Client: A proline sits within a helix at the binding site on my target, dynein regulatory complex protein 8-like from Cydia.

The target sequence, possibly a single domain, is: MAKNEPKIQANNDMEKKIMEEFEVFDHSGKQVVDVREIGTILRSLGCCPTEAEVQEVILATENKEATGNIPLSNFLPYMCKVLMEHR

My starting nanobody is: QVQLQESGGGLVQAGGSLRLSCAASGTTVSDNYMGWYRQAPGKEREFVATILTESLTIYADSVKGRFTISRDNAKNTVYLQMNSLKPEDTAVYYCAVKTSPGGDVLYDPDYWGQGTQVTVSS

Predicted starting complex, target first:
Amino acid sequence: MAKNEPKIQANNDMEKKIMEEFEVFDHSGKQVVDVREIGTILRSLGCCPTEAEVQEVILATENKEATGNIPLSNFLPYMCKVLMEHR
Amino acid sequence: QVQLQESGGGLVQAGGSLRLSCAASGTTVSDNYMGWYRQAPGKEREFVATILTESLTIYADSVKGRFTISRDNAKNTVYLQMNSLKPEDTAVYYCAVKTSPGGDVLYDPDYWGQGTQVTVSS
């Protein structure tokens, strides 16, 4: 399948917050972050994750090839679901 | 077992509109990531649109502003409203669903429909 990376736009305040904190670590501008940044991103969103919880997020959102990259298209819907359940 | 059935394809003039439907069984459209994909002759299948939550939709840049994905949870059906159609939109359109955790939300769906042909003439 051709991978045409779309630009994602937020439609509510929760989505905007998640995207803003994600963007700080999106150094390539391709809406992708390194797995090593996930803990910091979660804390900037107001979460207090354990190491196990950080690993759970990585396993759920890391790209298929498992190259240490997390696309926003995987991260955003996952985090919307998690934050709605914990609020 | 998951089954996806597309309908609504056909022949339409450039500038026209068409609405595709995808009736799902064996899975709930509101619980999963539902998407539309297309494959033109001689090209790889490509992403068109995905509905991830009621408010979060993602579109390929080539269709943004012209196509709208939506769903009707009571009918367990997903739609693709296609406006301002162009000859380059000619393709077989597929409905797909991602039910598994992990992998790529946009590029790794688990189940596919049979497809419906859309042909846009000048």
């Amino acid at each position: 399948m051709a991978k045409n990376e779309p630009k994602i736009q937020a439609n509510n305040d929760m989505e905007k917050k998640i995207m803003e904190e994600f963007e700080v670590f999106d150094h390539s501008g391709k809406q992708v972050v390194d797995v090593r940044e996930i803990g910091t991103i979660l804390r900037s969103l107001g979460c207090c994750p354990t190491e196990a919880e950080v690993q759970e997020v990585i396993l759920a959102t890391e790209n298929k090839e498992a190259t240490g990259n997390i696309p926003l298209s995987n991260f955003l819907p996952y985090m919307c679901k998690v934050l709605m359940e914990h609020r | 077992q998951v089954q996806l059935q597309e309908s609504g394809g056909g022949l339409v003039q450039a500038g026209g509109s068409l609405r595709l439907s995808c009736a799902a069984s064996g899975t709930t459209v509101s619980d999963n990531y539902m998407g539309w994909y297309r494959q033109a002759p001689g090209k790889e299948r490509e992403f068109v649109a995905t509905i991830l939550t009621e408010s979060l939709t993602i579109y390929a840049d080539s269709v943004k502003g012209r196509f709208t994905i939506s769903r009707d949870n009571a009918k367990n059906t997903v739609y693709l409203q296609m406006n301002s159609l162009k000859p380059e939109d000619t393709a077989v359109y597929y409905c797909a669903v991602k039910t598994s955790p992990g992998g790529d939300v946009l590029y790794d769906p688990d189940y596919w429909g049979q497809g419906t042909q859309v042909t846009v003439s000048s």

Consultant: That is target P77, against which binder Y33, L52 and L56 rest. Numbering runs sequentially along each chain, not by an antibody scheme. However plausible, these structures and binding effects are computed, not measured. Each variant mutates the template, meaning the best binder so far.

Client: How does Y33D in CDR1 alter the interaction?

Consultant: The predicted interaction is greatly diminished. An aromatic ring against target P77 gives way to a short, charged side chain, and no reliable binding mode emerges. Aromatic rings sit well on proline, so lost packing is a likely cause.

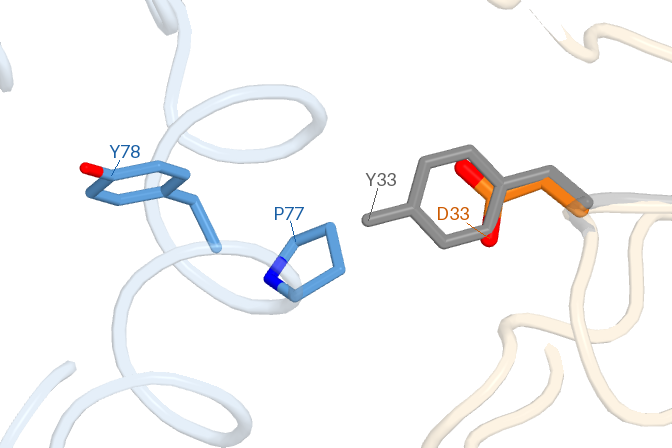
Y33D laid onto the template's pose near target P77 and Y78, with the old side chain gray, the new one orange and target residues blue. In every panel, a dashed line is a polar contact in that particular model; the text counts only contacts that most of the models share.

Client: Do P101L and G102T in CDR3 cost us any binding?

Consultant: Yes, predicted binding falls sharply. Binder P101 has no persistent contact, and G102 only grazes target L59 and A60. The variant cannot be placed confidently. These contacts don't explain why, and neither mutation can be blamed alone.

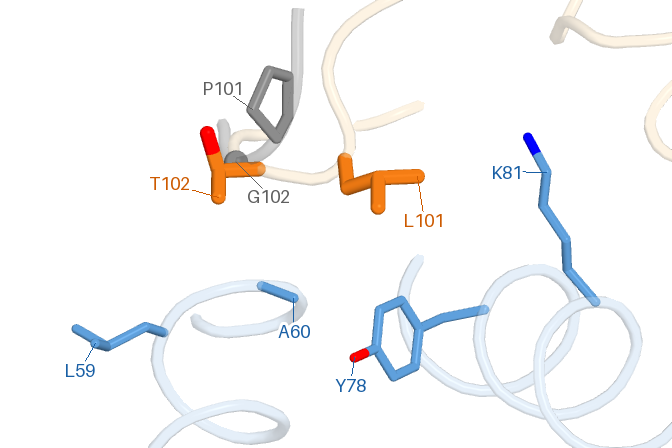
P101L and G102T with target L59, A60, Y78 and K81.

Client: True or false: T99V with L106I, both in CDR3, would boost affinity.

Consultant: False; expected affinity drops steeply. Binder T99 makes no lasting contact, while L106 nestles against target P6 and S73. The variant's placement is uncertain. Isoleucine branches nearer the backbone and may fit poorly there, though T99V could contribute.

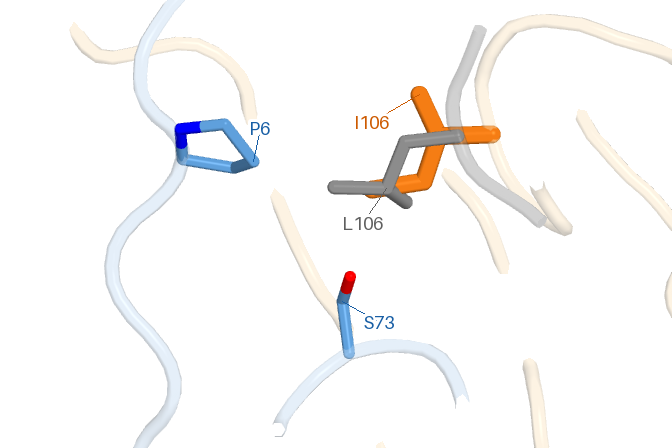
L106I beside target P6 and S73.

Client: Hypothetically, would Y59N in CDR2 with G103V in CDR3 make binding worse or better?

Consultant: Far worse, as modelled, with no dependable complex. In the template, Y59 brushes target P6 and the G103 backbone hydrogen-bonds to target N74. Valine might crowd that close approach, but its effect isn't isolated.

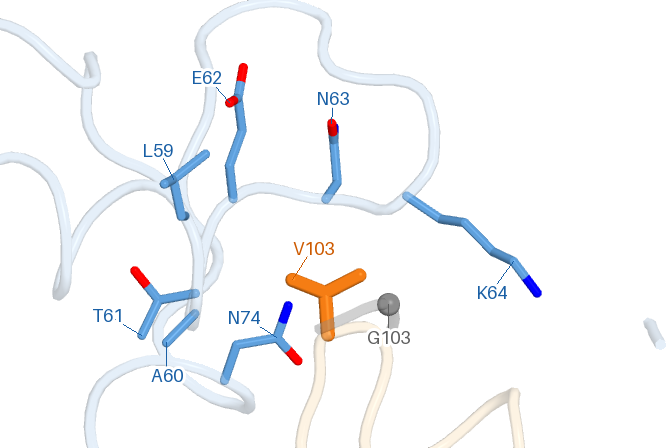
G103V with target residues L59 through K64, and N74.

Client: Is Y33T favourable or unfavourable?

Consultant: Strongly unfavourable in the prediction. Threonine loses the contact with target P77. Binder S55 also loses its hydrogen bonds to target N11, N12 and E15, although binder E44 gains one to the target's A2 backbone. The ring may help seat neighbouring CDR2.

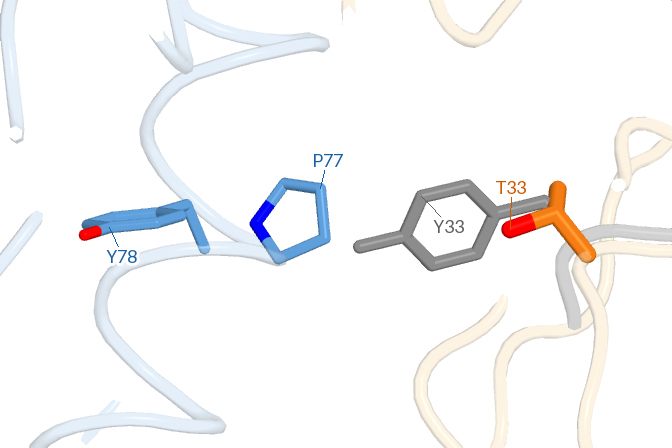
Y33T near target P77 and Y78.

Client: What does D104Q in CDR3 do to the interaction?

Consultant: It greatly weakens the computed interaction. Binder D104 forms a salt bridge with target K3 and hydrogen-bonds to target N74 and the K64 backbone. Glutamine would remove repulsion from target E65, but it also gives up the charge that suits those lysines, and no convincing pose results.

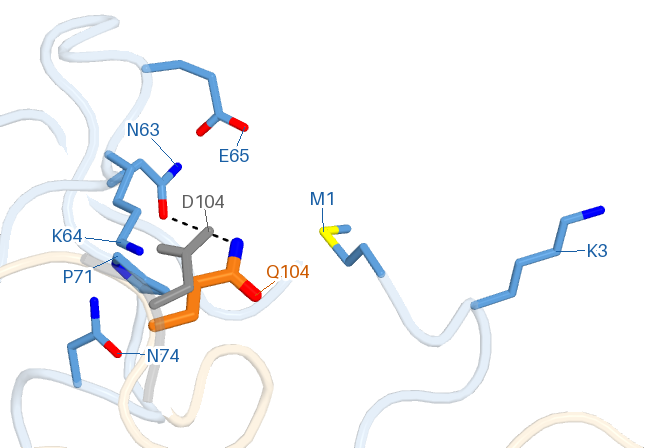
D104Q among target K3, K64, E65 and N74.

Client: Is there a cost to pairing T28I in CDR1 with L106I?

Consultant: Yes, a large predicted loss, with the binder's position unresolved. Binder T28 has no regular partner. L106I recurs from an earlier losing pair, which suggests, without proving it, that target P6 and S73 prefer leucine's shape.

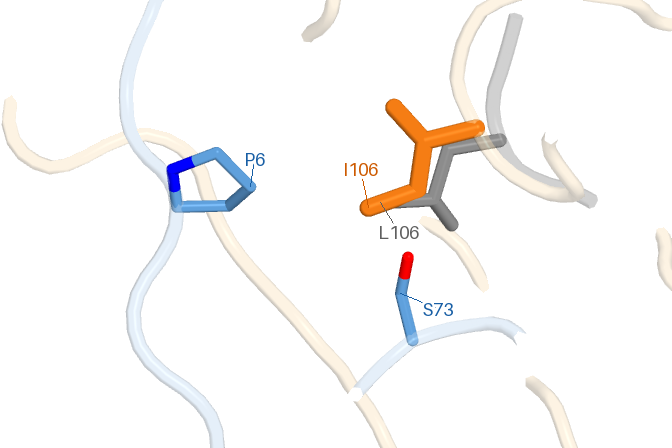
L106I with target P6 and S73.

Client: True or false: L52V in CDR2 plus G102T would raise affinity.

Consultant: True, predicted affinity rises, and this becomes the template. V52 keeps target P77 and adds packing and a backbone hydrogen bond with target K81. T102 gives CDR3 a side chain to rest on target A60. Elsewhere, binder T53 gains a hydrogen bond to target E15, while binder L56 leaves target P77 and binder D104 loses its salt bridge. The loops may settle more snugly, but neither mutation earns sole credit.

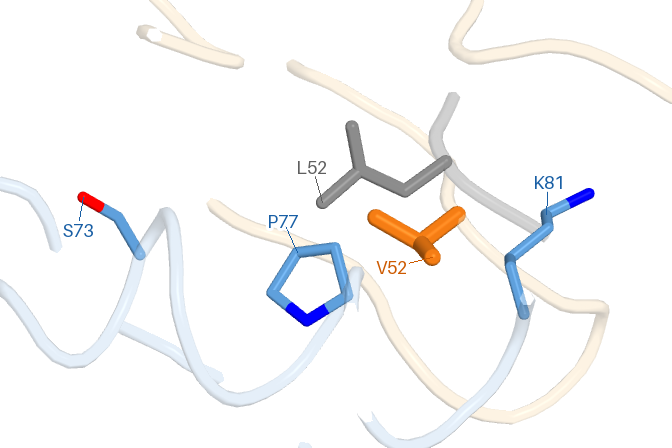
L52V near target S73, P77 and K81.

Client: Would Y59W with D104T bind better or worse?

Consultant: Much worse, by prediction, and without a settled pose. The template's Y59 pairs backbone to backbone with target K7, while D104 touches target K64 and hydrogen-bonds to target N74. Either tryptophan's bulk or the loss of aspartate could be responsible.

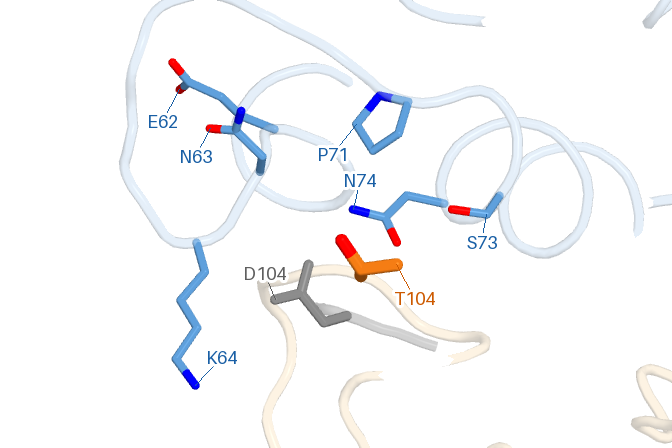
D104T with target K64, P71, S73 and N74.

Client: Are T57S and Y59I in CDR2 favourable or unfavourable together?

Consultant: Favourable, as computed, and both join the template. The backbone hydrogen bonds to target Q9 and K7 persist, as between paired strands. S57 adds a hydrogen bond to target Q9, I59 leans on that glutamine, and binder D61 now meets target E5. Isoleucine generally suits strands, though the mutations' shares can't be separated.

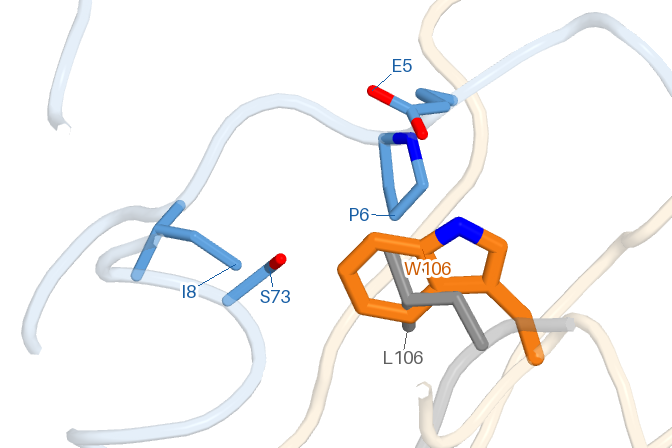
W106 from the earlier L106W comparison.



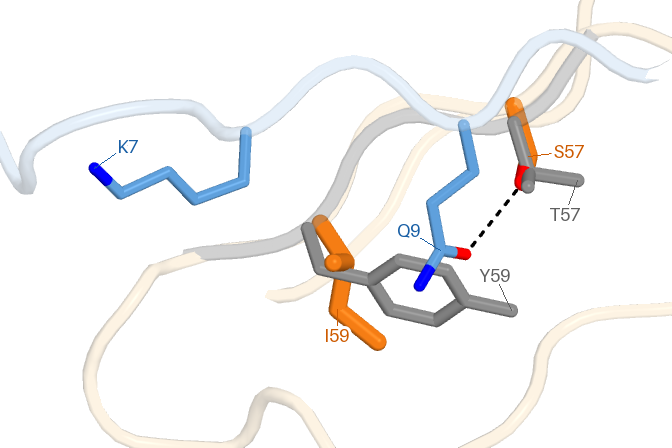
T57S and Y59I alongside target K7 and Q9.

Client: How does D108G in CDR3 change the interaction?

Consultant: The modelled interaction is much diminished, with no trustworthy pose. D108 has no stable contact in this template, so contacts don't explain it. It does form a salt bridge with target K64 in the starting design, and glycine might also loosen the loop.

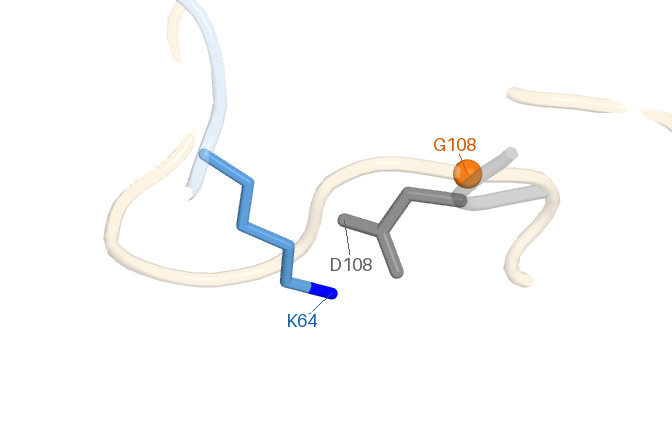
D108G laid onto the template's pose near target K64.

Client: Does Y33D cost anything on this template?

Consultant: Yes, much of the predicted binding. Y33 now lies against both P77 and K81 of the target. Aspartate makes a salt bridge with that lysine but loses the packing. Binder S30 loses its hydrogen bond to target K81, and binder T102 and G103 let go of target A60. Charge pairing apparently cannot replace the ring.

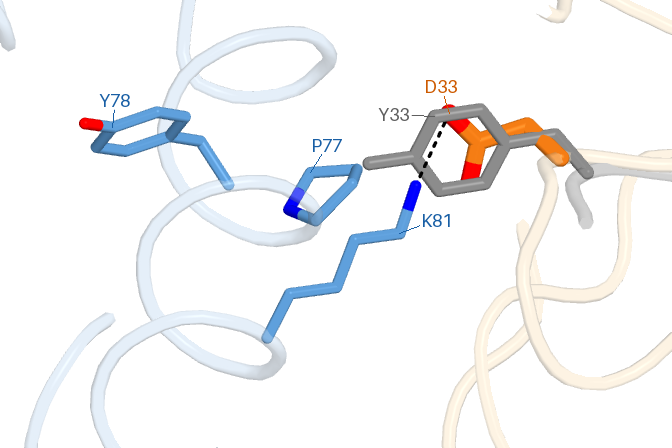
Y33D with target P77, Y78 and K81.

Client: True or false: L56V in CDR2 with G103Q would improve affinity.

Consultant: False; computed affinity plunges, and no clear complex forms. Binder L56 fits among target A10, E15, L76 and C80, and G103 hydrogen-bonds backbone to backbone with target A60. Valine may be too short, or glutamine too bulky.

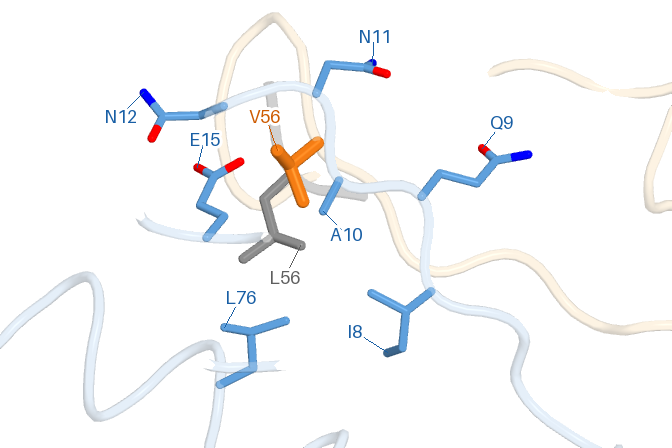
L56V laid onto the template's pose near target I8, A10, E15 and L76.

Client: Would P101L alone make binding worse or better?

Consultant: Better, in the prediction, so it is carried forward. Proline only skims target Y78, whereas leucine reaches target K81 and V82. Lysine's hydrocarbon stem and valine plausibly offer it a nonpolar surface. L101 and T102 fare badly together on the starting design, so the intervening mutations seem to matter.

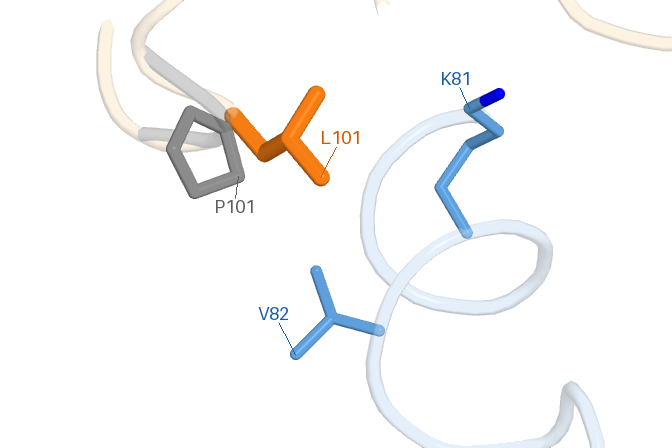
P101L beside target K81 and V82.

Client: Is D104L favourable or unfavourable?

Consultant: Very unfavourable, as predicted, leaving the pose in doubt. D104 now hardly reaches target N74, so direct contacts explain little. Aspartate may support the loop's shape or suit the nearby lysines.

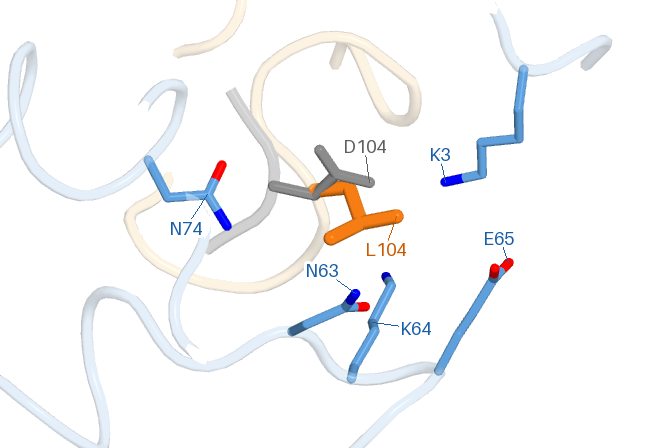
D104L laid onto the template's pose near target K3, K64, E65 and N74.

Client: How do V52W and T102I alter the interaction?

Consultant: It is expected to weaken greatly, and no firm placement emerges. Binder V52 sits against target P77 and K81, and T102 against target A60 and Y78. Tryptophan may overfill its space, or isoleucine may fit less well than threonine.

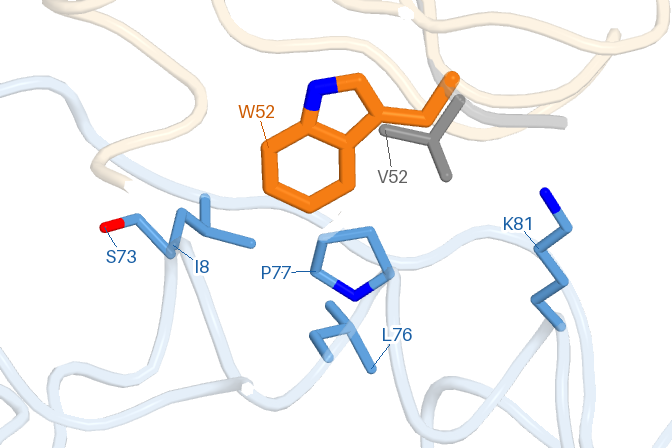
V52W among target I8, S73, L76, P77 and K81.

Client: Do L56S and G103N cost us binding?

Consultant: Yes, heavily in the prediction, with no well-defined complex. Serine would withdraw leucine's nonpolar bulk from target A10, L76 and C80, and asparagine could disturb the backbone bond to target A60. Either might account for it.

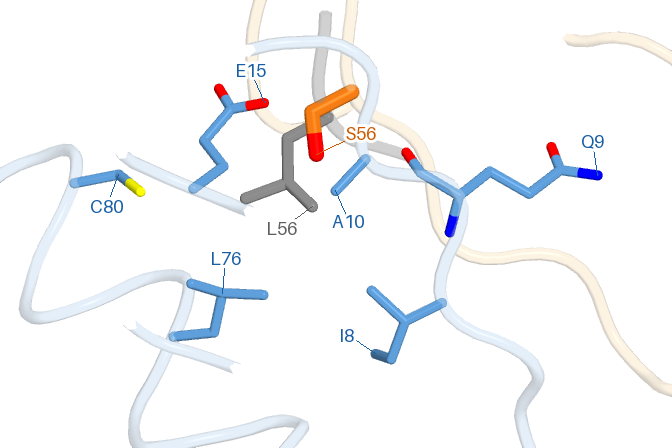
L56S laid onto the template's pose near target A10, E15, L76 and C80.

Client: Which design comes out best overall?

Consultant: The one carrying L52V, T57S, Y59I, P101L and G102T. It is predicted to be far better than the start, with a confidently modelled interface.

Its sequence is: QVQLQESGGGLVQAGGSLRLSCAASGTTVSDNYMGWYRQAPGKEREFVATIVTESLSIIADSVKGRFTISRDNAKNTVYLQMNSLKPEDTAVYYCAVKTSLTGDVLYDPDYWGQGTQVTVSS

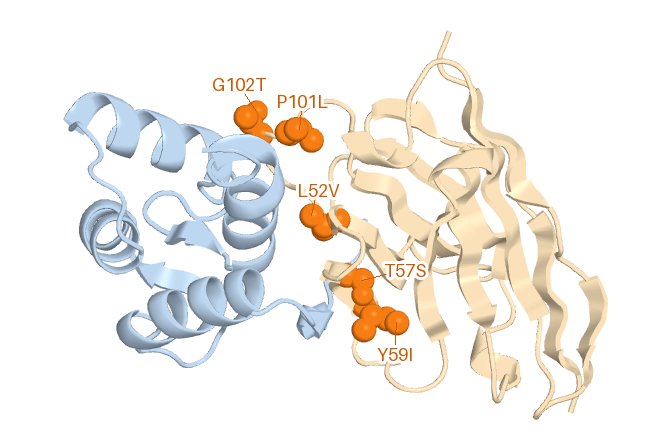
The final complex, with the target pale blue, the binder pale orange and side chains that differ from the start as orange spheres.

Client: So what does this target want from a binder?

Consultant: The predictions favour covering the target helix from P77 to V82 with an aromatic ring at binder position 33, a compact valine at 52 and, in that setting, leucine at 101 and threonine at 102. They favour backbone pairing along target K7 to Q9, with binder S57 and I59 also engaging that glutamine, while the framework holds the target's N-terminus.

They also favour keeping binder L56 and L106 for nonpolar packing and G103 for a close backbone approach, though that evidence comes from paired mutations. They argue against small polar residues at 33, against replacing the aspartates at 104 and 108 and, less certainly, against isoleucine at 102 or tryptophan at 52, 59 or 106.